# Binder notebook: PRC-barrel domain-containing protein from Chloroflexales

Target, PRC-barrel domain-containing protein: MLLSLHATVYCHTTPCGVVSGVFFDRPSLRLTSILVQEQGLLAAERLVPVLAIDSVTDNTITLTITDDEFTECDPFSEPIEMYHLDPEPSTAIQLPLLRRHARVMASNGRIGRVSALHLDADWRIVAILLHRGYWWGSRDISIPIHLVATIDEFLVTLTVRRDEIASLAAKQ
Binder, starting sequence: SEEEKLIEIVKLIFRLAKEGGESAYVPIVPILLELEAAGIMTSEQAEATRYEVADIIEDEKERRRKQ

Co-folded model of the target and the binder:
Amino acid sequence: MLLSLHATVYCHTTPCGVVSGVFFDRPSLRLTSILVQEQGLLAAERLVPVLAIDSVTDNTITLTITDDEFTECDPFSEPIEMYHLDPEPSTAIQLPLLRRHARVMASNGRIGRVSALHLDADWRIVAILLHRGYWWGSRDISIPIHLVATIDEFLVTLTVRRDEIASLAAKQ
Amino acid sequence: SEEEKLIEIVKLIFRLAKEGGESAYVPIVPILLELEAAGIMTSEQAEATRYEVADIIEDEKERRRKQ
């Protein structure tokens, strides 16, 4: 299944937020929770267990919980360095979290940013979709998980070079 | 069309980022906020534009450092 990291999240039929990241178990690469940014002025983030997900479509996630139950999900808060052009990891413990727009780095340089994940029936990450270019002339490139070295909140590193990714993209 | 005009505006923003470097980021952010508030850009488009501006600025910073 394809999980967009910009998916709109519905509490039944009512939109309650937008995906902003995913938590995962590092050894298994199973998603454990999605991070949902609330609608509204505060733009607070909440942890929603994957067990609360009823369905996943291209750009939409429907939860089994109501908007009242969603507001009872655990809040998530972390320091954000607002003056930086791009978020960087703090000196704090690296969370098993992957955010939308995380940089994707080949062994020899930057290639794009994370836009979506391919998941199996057990919520395991089987591929990472990276976005190159802009909405009018871009395409997503599917990176099989075996080519991924590390997954961190703002950074995904690959075991292969940029030209190998270009060759992979041409075959898709 | 309005979409074609938006695309040309975004291309101008990218040229400004490339030429102005870090100094261009300060005026670009309010421009993107205004375009979003006016409904000309979606939140997703404005966010994607901001990240591409950041990438352009970092690429130019590294190019100049190597010179």
């Amino acid at each position: 299944m394809l999980l967009s990291l910009h998916a709109t999240v519905y509490c039944h039929t009512t939109p309650c937020g937008v995906v902003s990241g995913v938590f995962f178990d590092r050894p298994s690469l199973r998603l454990t929770s999605i991070l949902v940014q609330e609608q509204g002025l505060l733009a607070a983030e909440r942890l929603v267990p994957v067990l609360a997900i009823d369905s996943v479509t291209d750009n939409t996630i429907t939860l089994t919980i109501t908007d009242d139950e969603f507001t009872e999900c655990d809040p998530f808060s972390e320091p954000i360095e607002m003056y930086h052009l791009d978020p960087e990891p703090s000196t704090a413990i690296q969370l098993p979290l992957l955010r939308r727009h995380a940089r994707v780095m080949a062994s020899n340089g930057r290639i794009g940013r994370v836009s979506a994940l391919h998941l199996d029936a057990d919520w395991r990450i089987v591929a990472i979709l990276l976005h190159r270019g802009y909405w009018w002339g871009s395409r997503d490139i599917s990176i099989p998980i075996h080519l991924v070295a590390t997954i961190d909140e703002f950074l995904v590193t690959l075991t292969v070079r940029r030209d190998e990714i270009a060759s992979l993209a041409a075959k898709q | 069309s309005e979409e074609e005009k938006l695309i040309e505006i975004v291309k101008l923003i990218f040229r400004l980022a490339k030429e102005g470097g870090e100094s261009a980021y300060v005026p670009i952010v309010p421009i993107l906020l205004e375009l979003e508030a006016a409904g000309i850009m979606t939140s997703e488009q404005a966010e994607a534009t901001r990240y591409e501006v950041a990438d352009i600025i970092e690429d130019e910073k590294e190019r100049r450092r190597k010179q």

Every structure and every outcome below is a structure prediction model's view of the interface; nothing here was measured in a laboratory.

## The middle of helix 3

The first candidate carried A48E, a change midway along the binder's helix 3 from a small nonpolar residue to a long acidic one. So, the A48E variant versus the parent sequence: the variant was predicted to bind more weakly. Ala48 had made only slight contact with the target's His101, whereas Glu48 hydrogen-bonded to the target's His131. Binder Glu52 also gained a salt bridge with target Arg110. Against that, binder Tyr25 and Ala54 both lost their contact with target Leu85. The new polar contacts perhaps did not repay the lost nonpolar ones. The parent sequence stayed as it was.

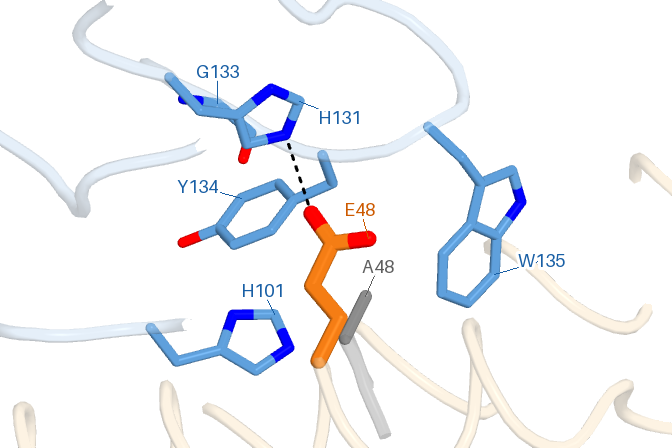
Close-up of A48E, with the old side chain in gray, the new one in orange and target residues His101, His131, Gly133, Tyr134 and Trp135 in blue. Each close-up shows one of several predicted models, with close polar atoms joined by dashes; the discussion ignores those that don't recur across predictions.

The next candidate combined two changes on helix 3, E47Q and D59P. Note: the pair was expected to weaken the complex with the target, and by a wide margin. In the parent, Glu47 formed a salt bridge with target Arg100, hydrogen-bonded to His6 and His101, and lay against Arg100 and His101. Asp59 formed a salt bridge with Arg110. The model could not settle on a placement for the variant, so there were no new contacts to compare. Both changes removed a negative charge that had faced an arginine, and proline is also a poor fit within a helix. Either could have done the damage, and this candidate cannot separate them. It was not carried forward.

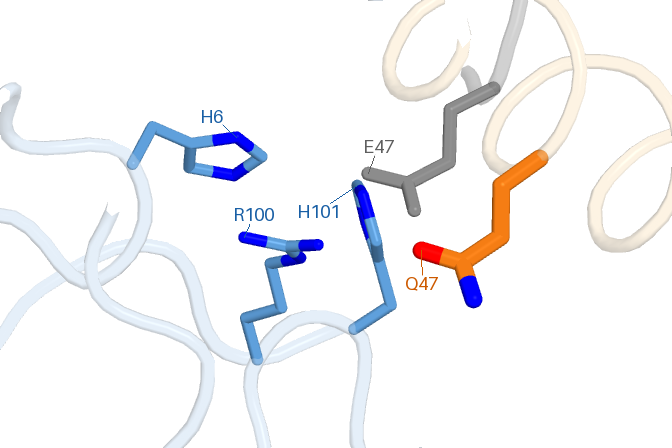
Close-up of E47Q, with target residues His6, Arg100 and His101.

Position 48 came up again with A48S, which swapped alanine for a residue nearly as small but polar. Once the A48S variant was considered, binding of the binder to the target was predicted to increase relative to the parent. Ser48 itself did little, touching target His101 and Trp135 only lightly. The larger differences lay on helix 2, where Tyr25 gained a hydrogen bond to the backbone of target Met82 and, with Val26, contact with Tyr83. Val10 on helix 1 lost its contact with Trp135. Serine's small size may have let the helices settle closer to the target loop, though the contacts do not prove it. A48S became part of the parent sequence.

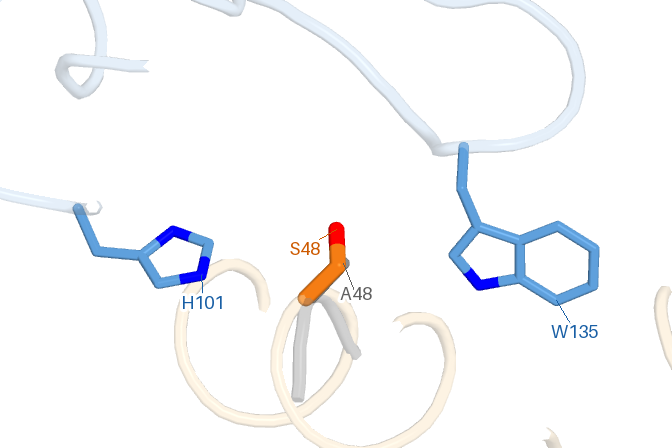
Close-up of A48S, with target residues His101 and Trp135.

E44D and E52Q were then tried together, one shortening an acidic side chain on helix 3 and the other removing a charge. The E44D and E52Q pair was predicted to boost affinity for the target. Glu44 had only rested against target His6; Asp44 kept that contact and added a hydrogen bond to it. Glu52 had lain against Tyr134; Gln52 kept that, reached Trp135 too, and hydrogen-bonded to the backbone of Gly133 and Trp135. Glu22 gained contact with Leu85, while Pro30 lost Tyr83 and Glu58 lost Leu85. The added hydrogen bonds plausibly account for the gain, but the two changes were never separated. Both joined the parent sequence.

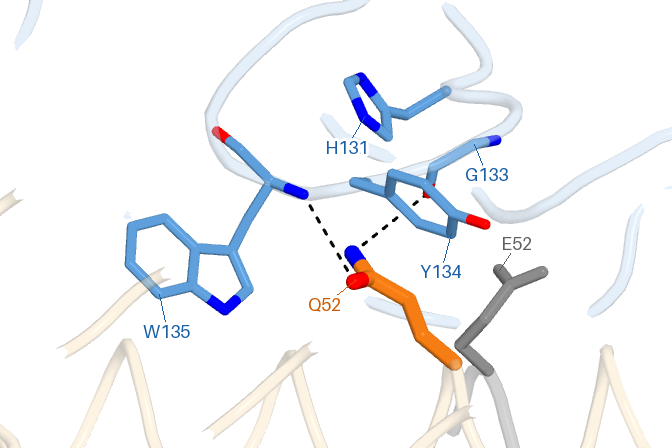
Close-up of E52Q, with target residues His131, Gly133, Tyr134 and Trp135.

## Helix 1 against the tryptophans

Two changes on helix 1, L6A and V10A, trimmed larger nonpolar side chains to alanine. Binding after L6A and V10A was predicted to be stronger. Ala6 kept the contact with target Trp135 that Leu6 had made. Val10 had touched only Trp136, while the smaller Ala10 met both Trp135 and Trp136, and neighboring Ile7 gained Trp135. Less bulk here may have let the helix sit better against the two broad tryptophan rings. Which of the two changes mattered more is unknown. Both were carried forward.

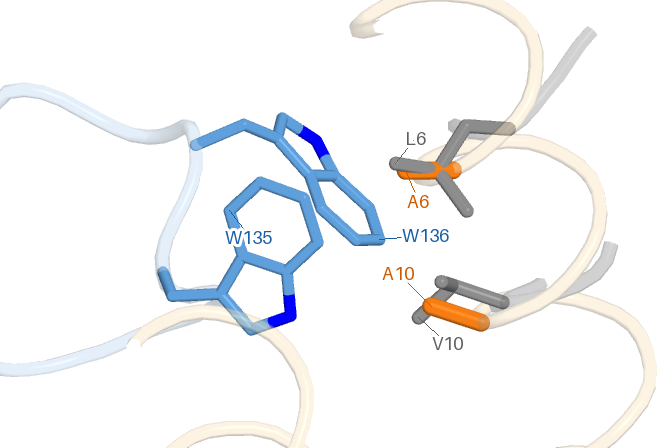
Close-up of V10A and L6A, with target residues Trp135 and Trp136.

The following candidate trimmed the same spot further with A10G and also changed helix 3 with E47N. So, the A10G and E47N variant versus the parent: the variant was predicted to bind far more weakly. Gly10 lost Trp135 and kept only a faint contact with Trp136. At position 47, the salt bridge with target Arg100 and the hydrogen bond to His101 both disappeared, and Asn47 lay against Leu41 instead. Asparagine has no charge to offer Arg100, which may explain part of the loss; glycine, lacking a side chain, may explain the rest. The parent was kept.

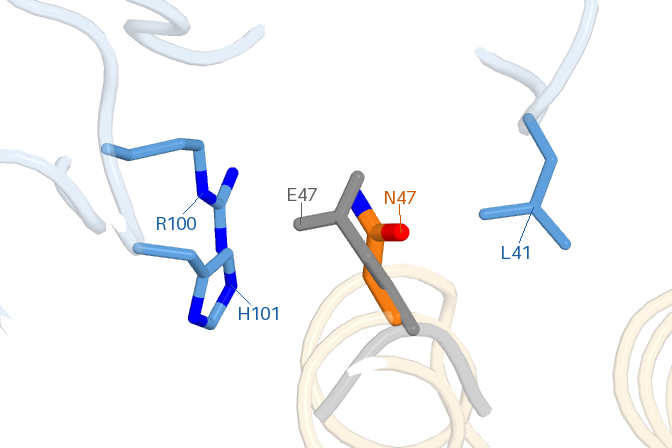
Close-up of E47N, with target residues Leu41, Arg100 and His101.

## Helix 2 and the Met82 to Leu85 loop

P30A on helix 2 was paired with R50L on helix 3. Note: the pair was expected to weaken the complex with the target. Pro30 had made only a slight contact with target Tyr83, and Ala30 made none that lasted. Arg50 had lain along Met82, and Leu50 lost that contact. Val26 also came away from Tyr83 and Val29 from Met82, while Glu58 gained a salt bridge with Arg110. Leucine is nonpolar but shorter than arginine, so it may not have reached the methionine. The parent stood.

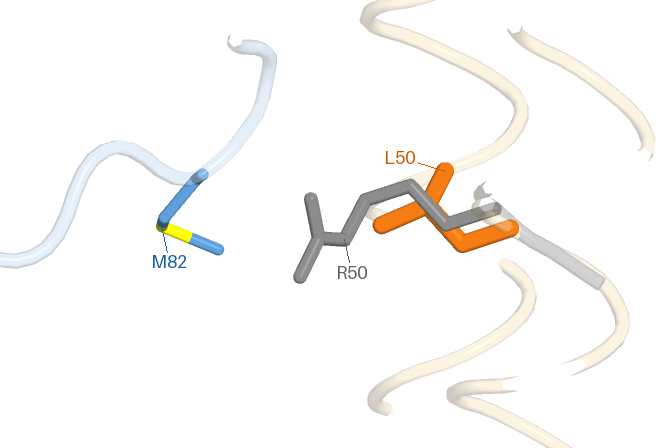
Close-up of R50L, with target residue Met82.

K11H on helix 1 and Y25R on helix 2 came next. Once this variant was considered, binding of the binder to the target was predicted to decrease greatly relative to the parent. His11 kept Trp136 and added Tyr134, so its own contacts give no reason for the drop. Tyr25 had hydrogen-bonded to the backbone of target Met82 and His84 and lain against Tyr83, His84 and Leu85; Arg25 kept only Leu85. Glu22, Val26 and Val29 also lost their loop contacts, although Asp55 gained a salt bridge with Arg110. The likeliest reason is the loss of tyrosine's aromatic ring, though the two changes came together. Neither was kept.

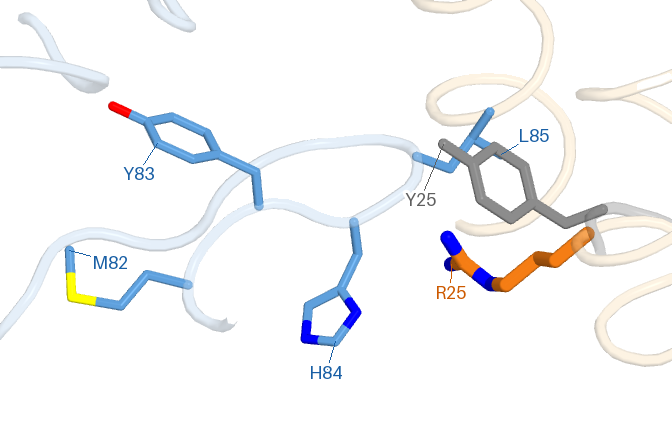
Close-up of Y25R, with target residues Met82, Tyr83, His84 and Leu85.

Two tyrosines were then cut down at once, with Y25A on helix 2 and Y51S on helix 3. The Y25A and Y51S pair was predicted to compromise affinity for the target. Ala25 again kept only Leu85. Tyr51 had lain against target Pro87, His101 and Arg113; Ser51 kept only Arg113, to which its backbone now hydrogen-bonded. Val29, Arg50 and Val53 picked up Leu85, but Glu22 lost it, Val26 lost Tyr83 and Val29 lost Met82. Small side chains probably could not cover the surface that two tyrosines had covered. The parent was unchanged.

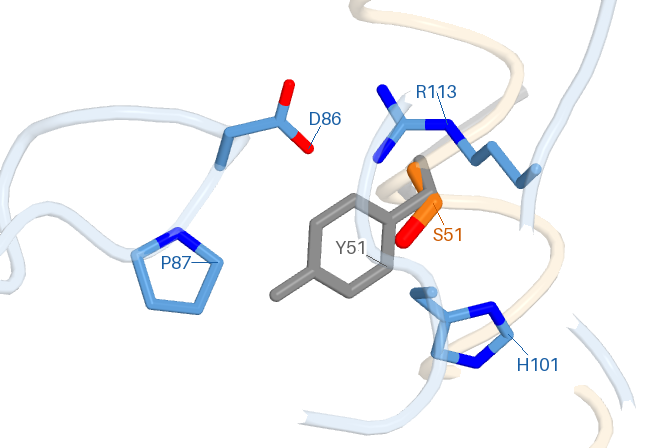
Close-up of Y51S, with target residues Asp86, Pro87, His101 and Arg113.

R50E and E58M, both on helix 3, reversed one charge and removed another. Binding after R50E and E58M was predicted to be much weaker. Glu50 lost the contact with target Met82 that Arg50 had held. Glu58 had lightly touched Leu85, Arg103 and Arg110, and Met58 kept only a light touch on Arg110. Tyr25 lost its hydrogen bond to the backbone of Met82 and its contact with Tyr83, and Glu22 lost Leu85. Methionine gives the nearby arginines no negative charge, which may have contributed. The pair was dropped.

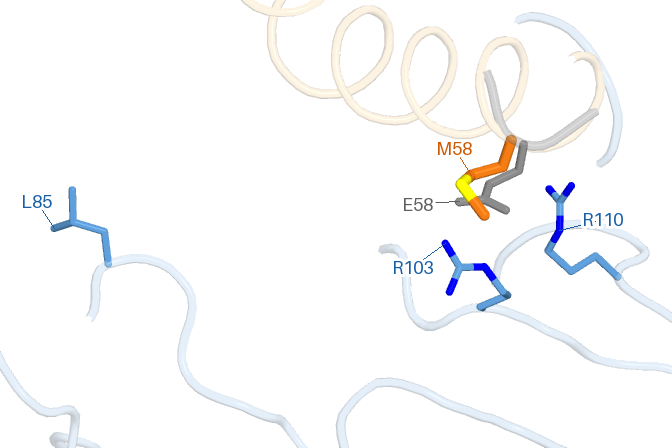
Close-up of E58M, with target residues Leu85, Arg103 and Arg110.

## Tyr134 and the arginines

F14K on helix 1 was joined to D59E on helix 3. So, the F14K and D59E variant versus the parent: the variant was predicted to bind far more weakly. Phe14 had lain against target Tyr134 and Trp136, and Asp59 had held a salt bridge with Arg110. The model found no dependable placement for this variant, so its contacts cannot be read. Replacing an aromatic ring with a charged chain beside two aromatic residues is the more drastic change, since D59E keeps the negative charge, but that remains an inference. The parent was retained.

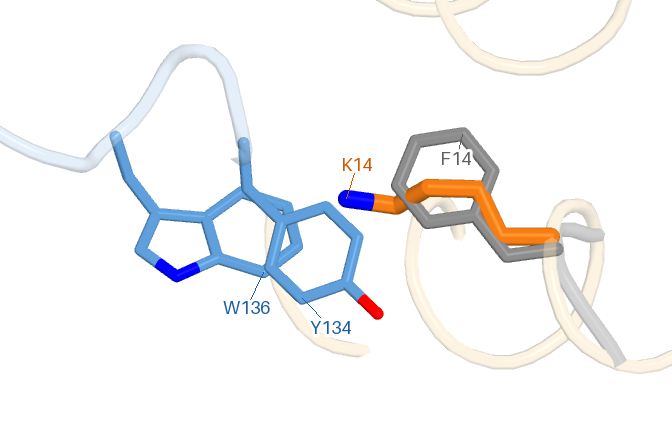
Close-up of F14K, laid onto the earlier design's pose, with target residues Tyr134 and Trp136.

D55E and E62Q tested two more acidic positions on helix 3. Note: the pair was expected to weaken the complex with the target. Glu55 kept the salt bridge with target Arg113 and also lay against it. Gln62, having no charge, lost the salt bridge that Glu62 had made with Arg110 and touched nothing steadily. Glu58 formed a salt bridge with Arg110 in its place, while Glu22 lost Leu85. With one salt bridge replacing another, the contacts explain the result only in part. Neither change was kept.

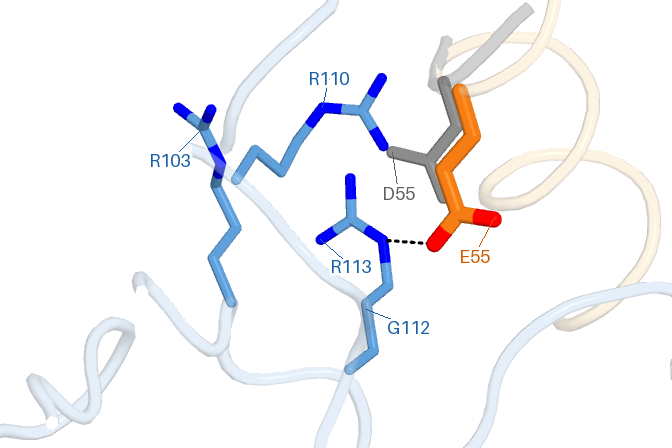
Close-up of D55E, with target residues Arg103, Arg110, Gly112 and Arg113.

Glutamate returned to position 48 as S48E, this time with A54I further along helix 3. Once this variant was considered, binding of the binder to the target was predicted to decrease relative to the parent. Glu48 gained a hydrogen bond to target His6 and contact with His101, and kept Trp135. Ile54 held Leu85 just as Ala54 had. Elsewhere, Tyr25 lost its hydrogen bond to the backbone of His84, Tyr51 lost Pro87, and Glu62 lost its salt bridge with Arg110. The added bulk may have shifted the helix away from these partners. The parent remained.

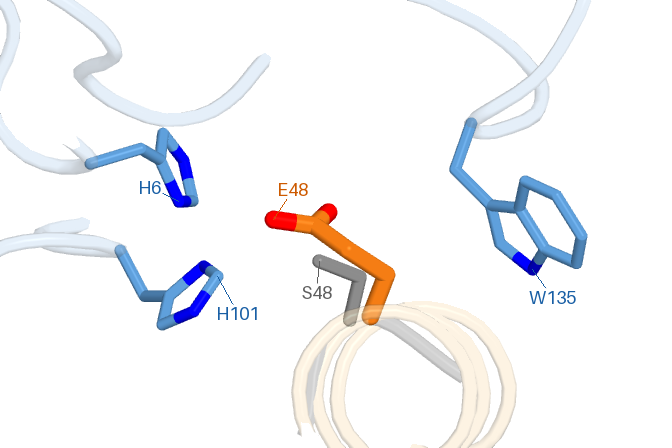
Close-up of S48E, with target residues His6, His101 and Trp135.

## The tryptophans and Arg100 revisited

A10F, made alone, put a large aromatic ring on helix 1. The A10F change was predicted to compromise affinity for the target severely. Phe10 still met Trp135 and Trp136, so the contact itself survived. Ile7 lost Trp135, however, and Glu62 lost its salt bridge with Arg110, while Asp55 gained one there and lay against Arg113. The ring was probably too large for the space that alanine had filled. The parent was kept.

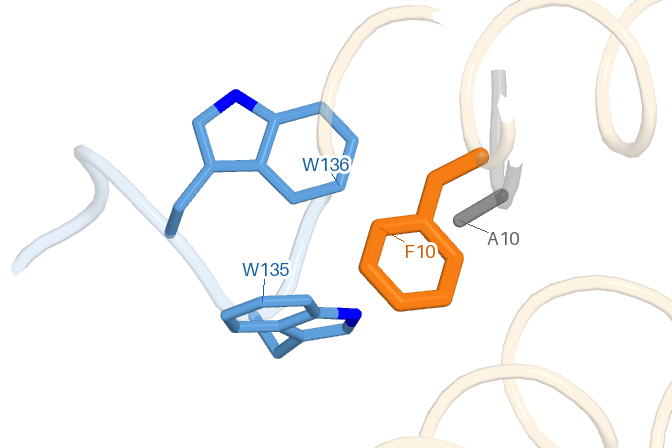
Close-up of A10F, with target residues Trp135 and Trp136.

T49W, also made alone, placed a bulky tryptophan on helix 3. Binding after T49W was predicted to be much weaker. Thr49 had hydrogen-bonded to target Trp135. With Trp49 the model gave no trustworthy placement, so nothing replaced that contact in a form that could be read. Size is again the likely problem. The change was discarded.

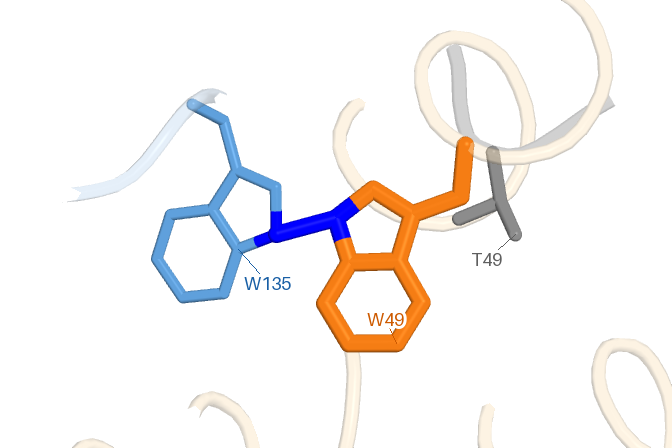
Close-up of T49W, with target residue Trp135.

K11E on helix 1 was combined with R50Y on helix 3. So, the K11E and R50Y variant versus the parent: the variant was predicted to bind far more weakly. Glu11 still lay against target Trp136, but Tyr50 lost Met82. Tyr25 lost its hydrogen bond to the backbone of Met82 and its contact with Tyr83, and Glu22 lost Leu85. Asp55 gained a salt bridge with Arg110. Much of the loss fell on the Met82 to Leu85 loop, perhaps because tyrosine could not replace the long arginine there. The parent was left alone.

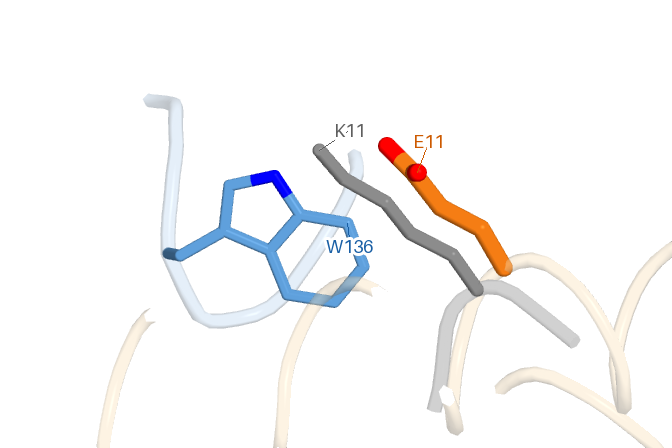
Close-up of K11E, with target residue Trp136.

V29I on helix 2 was paired with E47K on helix 3. Note: the pair was expected to weaken the complex with the target, and greatly. Lys47 lost the salt bridge with target Arg100 and the hydrogen bond to His101, and left two positive charges close together. Asp44 formed a salt bridge with Arg100 instead. Ile29 lost Met82 and Tyr83, and Val26, Leu33 and Arg50 lost their loop contacts as well. Repulsion between Lys47 and Arg100 is a plausible cause, though V29I may have added to it. Neither change was carried forward.

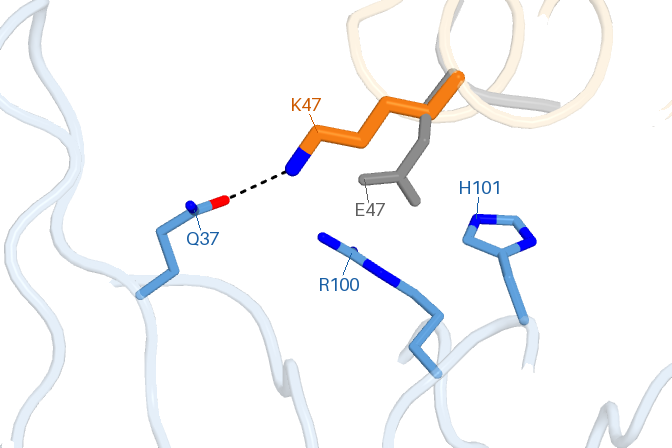
Close-up of E47K, with target residues Gln37, Arg100 and His101.

The best design overall was therefore the parent carrying L6A, V10A, E44D, A48S and E52Q, predicted to bind far better than the starting sequence.

Final binder sequence: SEEEKAIEIAKLIFRLAKEGGESAYVPIVPILLELEAAGIMTSDQAESTRYQVADIIEDEKERRRKQ

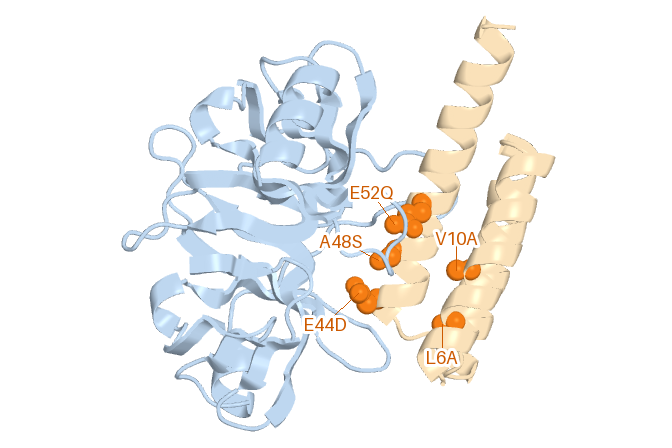
The whole final complex, with the target in pale blue, the binder in pale orange and the side chains that differ from the start as orange spheres.

## What this target wants from a binder

The predictions favor a binder that meets the target's Trp135 and Trp136 with a close, slim helix 1. Position 10 suited alanine: phenylalanine alone was much worse, and glycine failed in company with E47N. Phe14 appears to belong beside Tyr134 and Trp136, though its only replacement, lysine, was tried alongside another change.

On helix 3, position 48 favored a small side chain, with serine ahead of alanine and glutamate worse both times. Position 49 did not tolerate tryptophan. Asp44 and Gln52 are favored as a pair for their hydrogen bonds to His6 and to the backbone of Gly133 and Trp135. Glu47 looks important opposite Arg100 and His101, since glutamine, asparagine and lysine each came with a large predicted loss, but never without a second change. Acidic residues at 55, 59 and 62 suit Arg110 and Arg113, with the same caution.

Around Met82 to Leu85, the predictions favor Tyr25, with its ring and its hydrogen bonds to the loop's backbone, and a long Arg50 along Met82. Every replacement tried at either position did worse, always in combination. The things to avoid are bulk at tight positions, positive charge facing Arg100, and the loss of aromatic cover over the loop. Whether the final design truly binds remains unknown until it is tested.